Nanobody design against an Arthrobacter HNH endonuclease

Target, an HNH endonuclease from an unclassified Arthrobacter (possibly one domain of it): MSKNTGFTKAQKIAITARDLDCVIHGAGGDCVGDLVHHHRKGRGHGGVKSRNRVANGLLVCSRWNDLVESMPDLAEQARMNGWKVRSDLEIDTRPVYIPRIGRFVYLDDEGHYTDLQHNIITSQEAA

Starting nanobody, numbered sequentially along the chain: QVQLQESGGGLVQAGGSLRLSCAASGSDDGIYGAGWYRQAPGKEREFVATIYVNGLTIYADSVKGRFTISRDNAKNTVYLQMNSLKPEDTAVYYCAVKIVDEGNVAIIQYYWGQGTQVTVSS

Predicted complex (target, then binder):
């Protein structure tokens, strides 16, 4: 299984505490398999800041994580929602749709959802 | 392995109330989150409510204001208080929990109960 092995334990804890559940399916329970820590931007020319950042991680179910690269409709949805980031784009400029709260947010390296002004968005029910 | 025991289902008239319970046993690992889901005959399973270890609760729009999820950490038990029940709430209700290995946060495991029937008559 394709588990992301690059995050530290502290980073995995932060991603989990931030996302709470599979980002793809939210709290809905349509997930197949356990939850894993997905890299939004894979290995490539992402610069020296490295792919192992909390802002690059998402909590997702293992089935989605295994299929996203091989199924064109999942790959396109992932790009549209910021769940995958193209190698030529910067993680910090690409917002992420979080179905649990019903909006696009930015991710920081401290385990928060933020707006463009870096204000922390508190976890609430969908708006 | 984790085992879940749901209880509290039954037959109730519209406008009535029920309280579901889900008791978890069989693991020393911490329950990270717990929730309720439901499935009516011929329909896909749908989310009802969840509560996380940090106290955050999330409800489906169809139950907001009528259902309340809560937990008792000392008893490893999750509750769903269902008020103002409607015939469309009729379904089998499933408890689900998410477990995090405190020693190694590599994955978060899902566990599902067997379900309890709730029937709301008009």
């Amino acid at each position: 299984m394709s588990k992301n092995t690059g995050f530290t334990k502290a980073q995995k804890i932060a991603i989990t505490a931030r996302d709470l559940d599979c980002v793809i399916h939210g709290a809905g329970g349509d997930c197949v398999g356990d939850l894993v820590h997905h890299h939004r931007k894979g290995r490539g020319h992402g610069g020296v800041k490295s792919r192992n950042r909390v802002a690059n991680g998402l909590l997702v179910c293992s089935r989605w994580n295994d299929l996203v690269e091989s199924m064109p409709d999942l790959a396109e949805q992932a790009r549209m929602n910021g769940w995958k980031v193209r190698s030529d784009l910067e993680i910090d400029t690409r917002p992420v749709y979080i179905p649990r709260i019903g909006r696009f947010v930015y991710l920081d390296d401290e385990g928060h959802y933020t707006d463009l002004q870096h204000n922390i968005i508190t976890s609430q029910e969908a708006a | 392995q984790v085992q879940l025991q749901e209880s509290g289902g039954g037959l109730v008239q519209a406008g009535g109330s029920l309280r579901l319970s889900c008791a978890a046993s069989g693991s020393d690992d911490g329950i990270y989150g717990a929730g309720w889901y439901r499935q009516a005959p011929g329909k896909e399973r749908e989310f009802v409510a969840t509560i996380y270890v940090n106290g955050l609760t999330i409800y489906a729009d169809s139950v907001k204001g009528r259902f309340t999820i809560s937990r008792d950490n000392a008893k490893n038990t999750v509750y769903l208080q269902m008020n103002s029940l409607k015939p469309e709430d009729t379904a089998v209700y499933y408890c689900a929990v998410k477990i995090v290995d405190e020693g190694n946060v590599a994955i978060i495991q899902y566990y599902w109960g067997q379900g309890t029937q709730v029937t709301v008559s008009s």

All structures and binding outcomes here are computed predictions, not measurements.

1. The predicted effect of N54D, in CDR2, is detrimental. N54 only grazes target L20, whereas the aspartate packs against it, forms a salt bridge with target R100 and hydrogen-bonds to target S123. However, binder Y37 and I108 lose their hydrogen bonds to the backbone of target A27 and L35, which may outweigh the local gain. The starting sequence remains the working design.

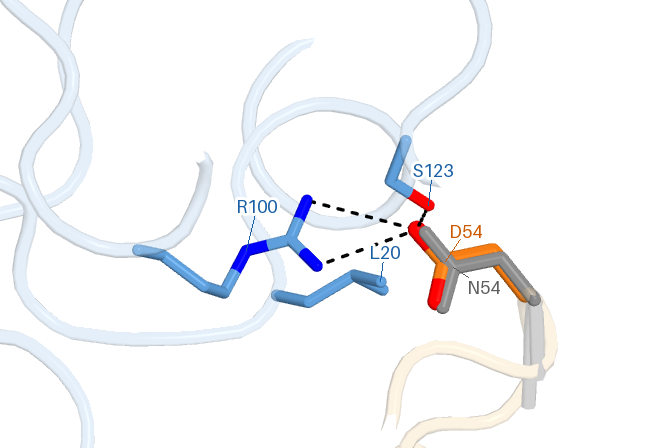
N54D near target L20, R100 and S123, with the old binder laid onto the new pose, the old side chain gray, the new one orange and target residues blue. In every panel, a dashed line is a polar contact in that particular model; the text goes by what most predictions agree on, which may be fewer bonds.

2. In the I58F variant, predicted recognition of the target is about the same. This CDR2 isoleucine packs against target R100, and the larger ring also reaches target A27. There seems to be room for it but no clear benefit, and the mutation is not kept.

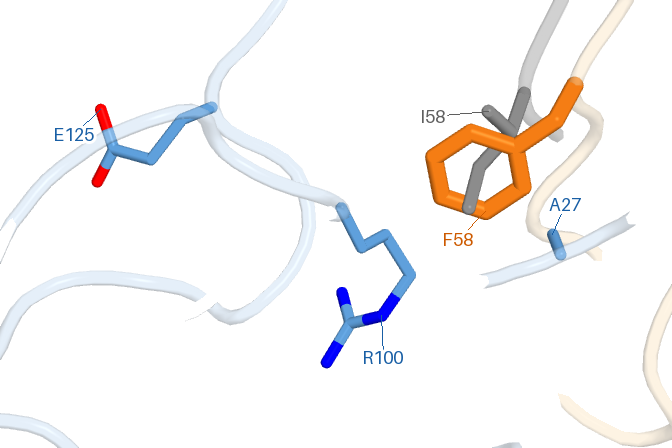
I58F with target A27, R100 and E125.

3. What I107L in CDR3 does to modelled binding is weaken it. Isoleucine rests against target D34, while leucine loses that contact and merely brushes target L35. The two are equal in size, so branching probably matters: isoleucine's β-branch suits an extended backbone. I107 stays.

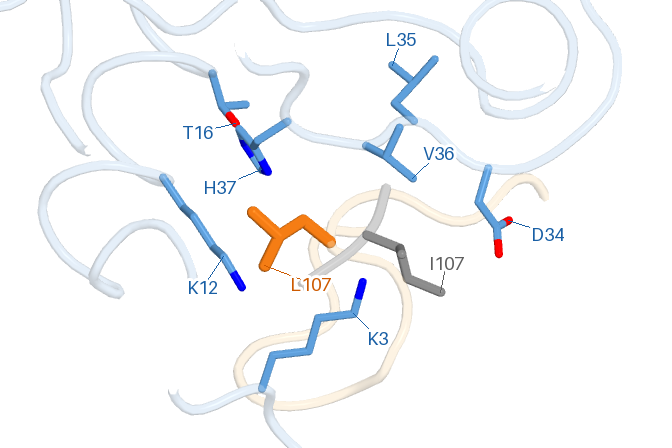
I107L with target K3, K12, T16 and D34 to H37.

4. Variant Y32L, in CDR1, is modelled as an improved binder. Leucine gives up the tyrosine's hydrogen bond to the backbone of target T16 but still packs on target T16 and L20, and binder I58 now reaches target A27. A compact nonpolar side chain may fit this patch more easily than a long aromatic one. This becomes the working design.

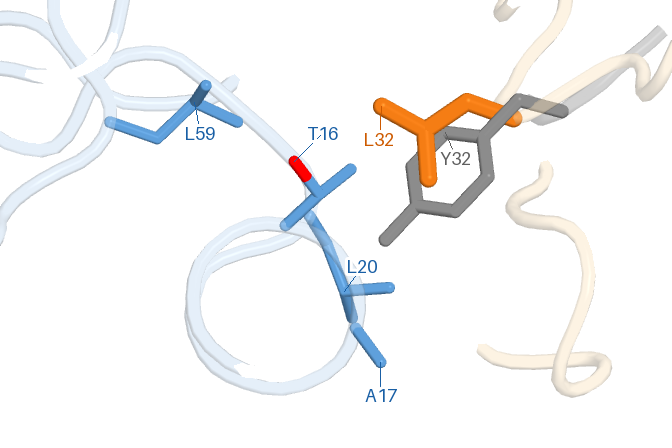
Y32L with target T16, A17, L20 and L59.

5. With T50P in CDR2 and V100F and Y110H in CDR3, the binder is expected to bind far worse. Proline keeps the threonine's contact with target A27. Phenylalanine covers K12, I13 and T16 on the target helix, where valine only skimmed T16, and position 110 moves from target V32 to L35. Binder L32 loses target L20, and binder I58 loses target A27. Proline may disturb the binder's strand, or the phenylalanine may crowd the helix, but the causes cannot be separated. None is kept.

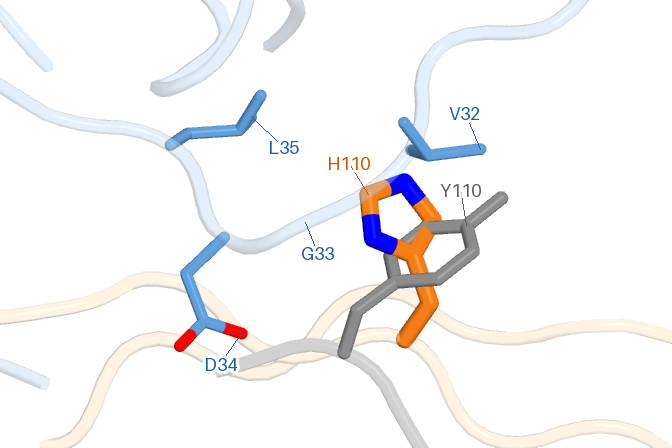
Y110H with target V32, G33, D34 and L35.

6. N54D, now alongside L32, is predicted to destabilize binding. The aspartate again turns a glancing contact into packing on target L20, a salt bridge with target R100 and a hydrogen bond to target S123. Meanwhile binder Y37 loses its bond to target A27, binder I58 leaves target R100, and the backbone of binder E102 lets go of target K9. In this setting the charge pair seems to cost contacts elsewhere, and N54 stays.

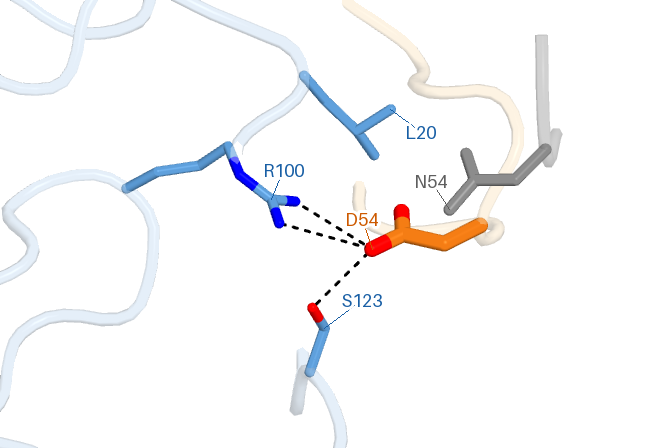
N54D with target L20, R100 and S123.

7. The combined effect of I58F in CDR2 with I108V and Q109R in CDR3 is predicted to be favorable. F58 keeps the contacts with target A27 and R100 and adds target E125. V108 drops the packing on target T16 but preserves both the packing and the backbone hydrogen bond with L35, on a target strand. R109, like the glutamine, hardly meets target D34, though its positive charge may suit that acidic neighbor. Binder Y37 and V105 lose contacts with target A27 and I13, so the contacts do not readily explain the gain. All three mutations enter the working design.

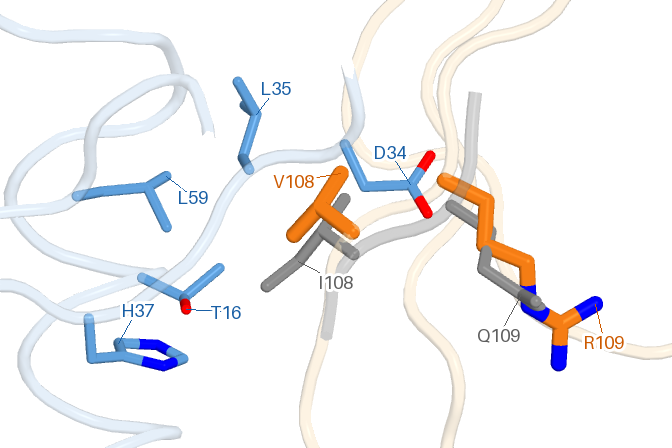
I108V and Q109R with target T16, D34, L35, H37 and L59.

8. In the variant combining L56Y in CDR2 with K98Y and I107L in CDR3, predicted recognition is far poorer. No reliable bound arrangement emerges, so the new contacts are unknown. Previously L56 packed on target S123, K98 formed a salt bridge with target D21, and I107 lay against target D34. I107L was already unfavorable alone, and the bulky tyrosines may add crowding. The working design is unchanged.

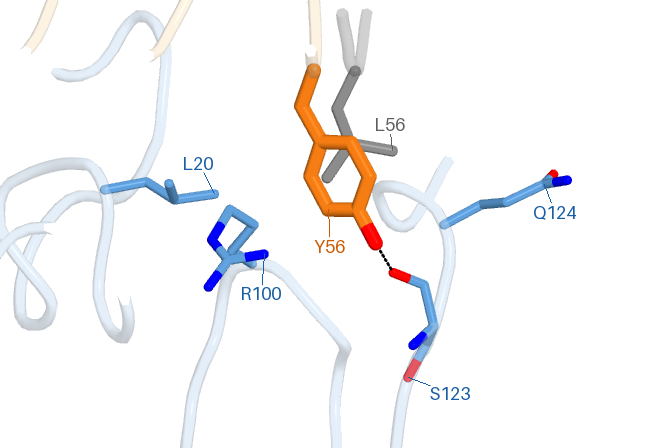
L56Y with target L20, R100, S123 and Q124.

9. What L32I, A106G and R109I do together is greatly weaken modelled binding. I32 packs on target T16 and L20 as leucine did, and I109 stays as marginal to target D34 as arginine was. In CDR3, G106 keeps the backbone hydrogen bond to target H37 but has no methyl group to pack on target K12. Binder F58 also loses target E125. A more flexible loop and the loss of charge near target D34 are both possible causes. The set is dropped.

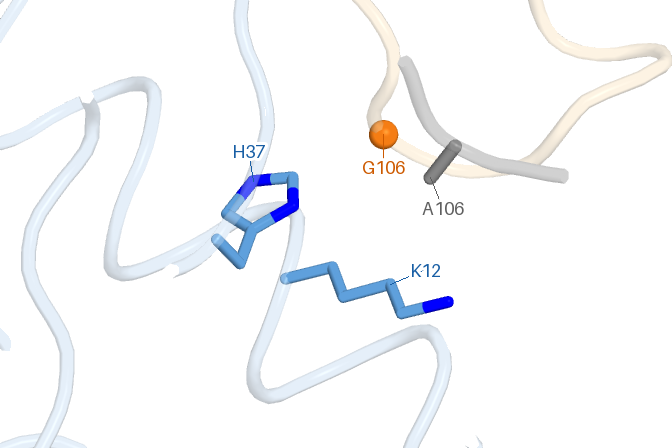
A106G with target K12 and H37.

10. The variant carrying K98L, A106G and R109K, all in CDR3, is modelled as a severely compromised binder. L98 gives up the salt bridge with target D21 but packs on it and on target L35, and K109 settles against target D34. G106 loses both its packing on target K12 and its hydrogen bond to target H37. Binder Y52 and F58 slip off target R100 and E125. Glycine, shared with variant 9, is a suspect but is never tested alone. Nothing is carried forward.

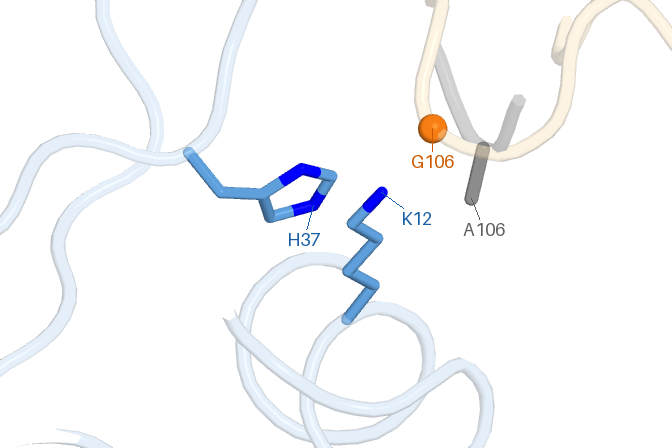
A106G with target K12 and H37.

11. With Y52F in CDR2, the binder is expected to bind far worse. The ring still packs on target L20, D21 and A27, but the hydrogen bond to D21 and the contact with target R100 disappear. Only a hydroxyl has been removed, which suggests that it is an important partner for the target's carboxylate. Y52 stays.

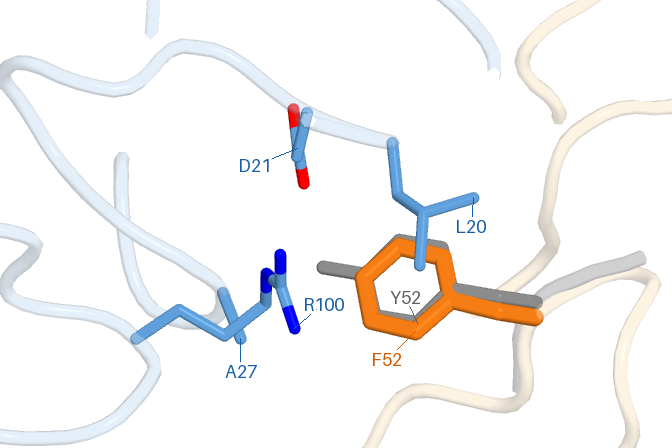
Y52F with target L20, D21, A27 and R100.

12. T57E in CDR2, with I107Y and V108R in CDR3, is predicted to be strongly destabilizing for binding. The complex cannot be modelled with confidence. T57 had lain just within reach of target E125, where a glutamate could be repelled. I107 and V108 had packed on target D34 and L35, and a bulky ring or long charged chain could disrupt the backbone pairing there. These explanations are tentative, and none of the mutations is kept.

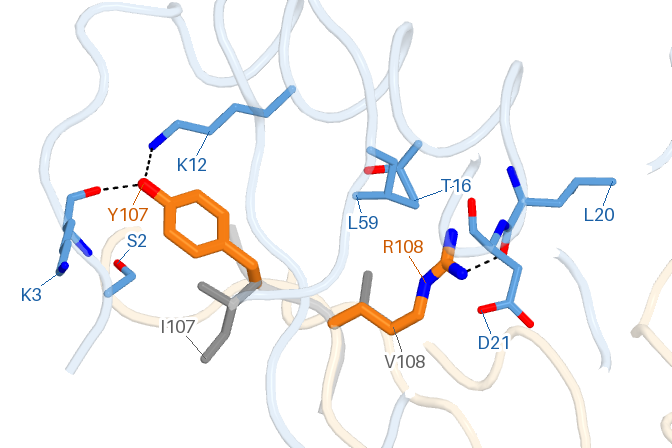
V108R and I107Y with target S2, K3, K12, T16, L20, D21 and L59.

13. The predicted effect of A106V, in CDR3, is favorable. Alanine packs on target K12, and valine reaches both K9 and K12 on the target helix, probably against the nonpolar stems of these lysines. The backbone hydrogen bond to target H37 goes, as does binder F58's contact with target E125, so neither appears essential. Together with the glycine variants, this suggests that side-chain packing matters at 106. V106 joins the working design.

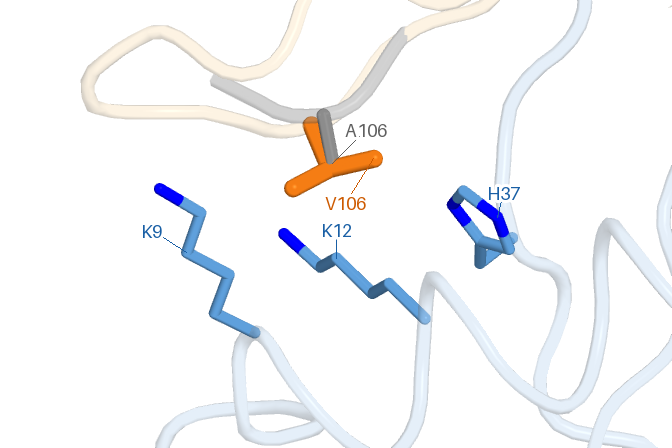
A106V with target K9, K12 and H37.

14. In the variant combining N54D, K98L and V100M, predicted recognition is better. D54 makes its earlier contacts with target L20, R100 and S123 and adds a backbone hydrogen bond to target Q124. L98 trades the salt bridge with target D21 for packing on D21 and target L35. M100 lies along target I13 and T16, which valine scarcely reached. Binder E102 and G103 gain contacts with target I13 and K9, while binder Y110 loses a backbone bond to target D34. N54D and K98L both appeared in poorer variants, so their value probably depends on context. Flexible methionine may help seat CDR3, but its share is not isolated. All three are kept.

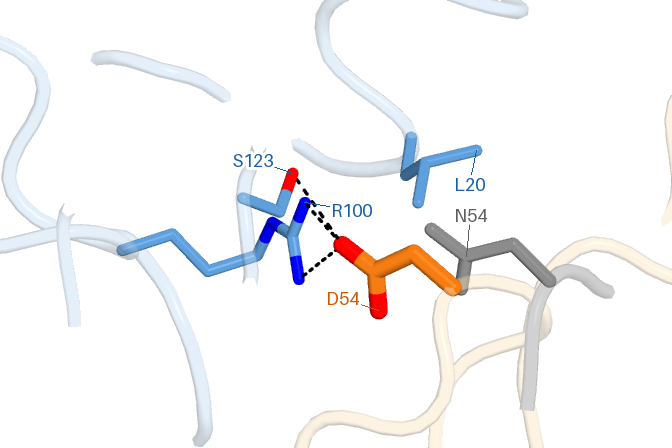
N54D with target L20, R100 and S123.

15. What G55D, L56T and F58S, all in CDR2, do to modelled binding is weaken it. G55 lightly touched target Q124, and aspartate finds no stable partner. T56 gains a hydrogen bond to target R100 but keeps only S123 of the leucine's packing on target S123, Q124 and A127. S58 leaves target R100 and only grazes A27, and binder D54 loses its bond to target Q124. The new polar contact apparently cannot make up for the lost packing, and the set is dropped.

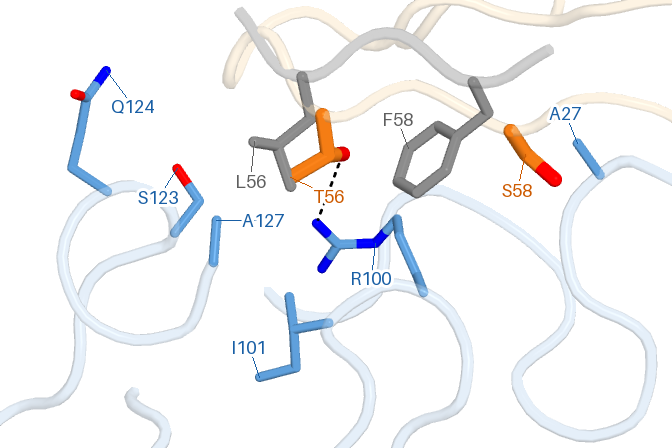
L56T and F58S with target A27, R100, I101, S123, Q124 and A127.

The best design overall is variant 14, which carries Y32L, N54D, I58F, K98L, V100M, A106V, I108V and Q109R. It is predicted to bind far better than the starting nanobody, with a confidently modelled interface.

Final sequence: QVQLQESGGGLVQAGGSLRLSCAASGSDDGILGAGWYRQAPGKEREFVATIYVDGLTFYADSVKGRFTISRDNAKNTVYLQMNSLKPEDTAVYYCAVLIMDEGNVVIVRYYWGQGTQVTVSS

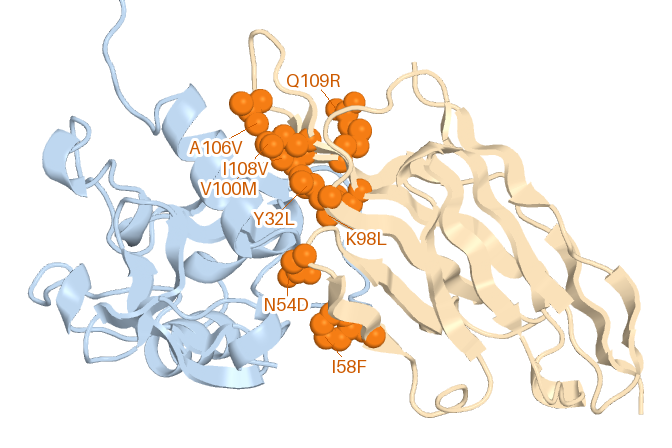
The whole final complex, with the target pale blue, the binder pale orange and side chains that differ from the start as orange spheres.

On target L20 and D21, the predictions favor leucine at binder position 32 and tyrosine at 52, its hydroxyl bonded to D21. Binder Y110 also hydrogen-bonds to D21 in the final model. Along the target's K9 to T16 helix they favor moderate nonpolar side chains: valine at binder 106 and, as part of a combination, methionine at 100. At target D34 and L35 they favor β-branched residues at binder 107 and 108, with the backbone of 108 bonded to L35. Binder R109 ends up in a salt bridge with target D34.

Around target A27, R100 and the C-terminus, the predictions favor keeping sizable hydrophobic residues at binder 56 and 58. Aspartate at 54 is favored only in the later design, alongside L98 and M100. They argue against removing the hydroxyl at binder 52 or putting leucine at 107. Less certainly, since these come from combined mutations, they also disfavor glycine at 106, bulky or charged replacements at 107 and 108, and small polar residues at 56 and 58.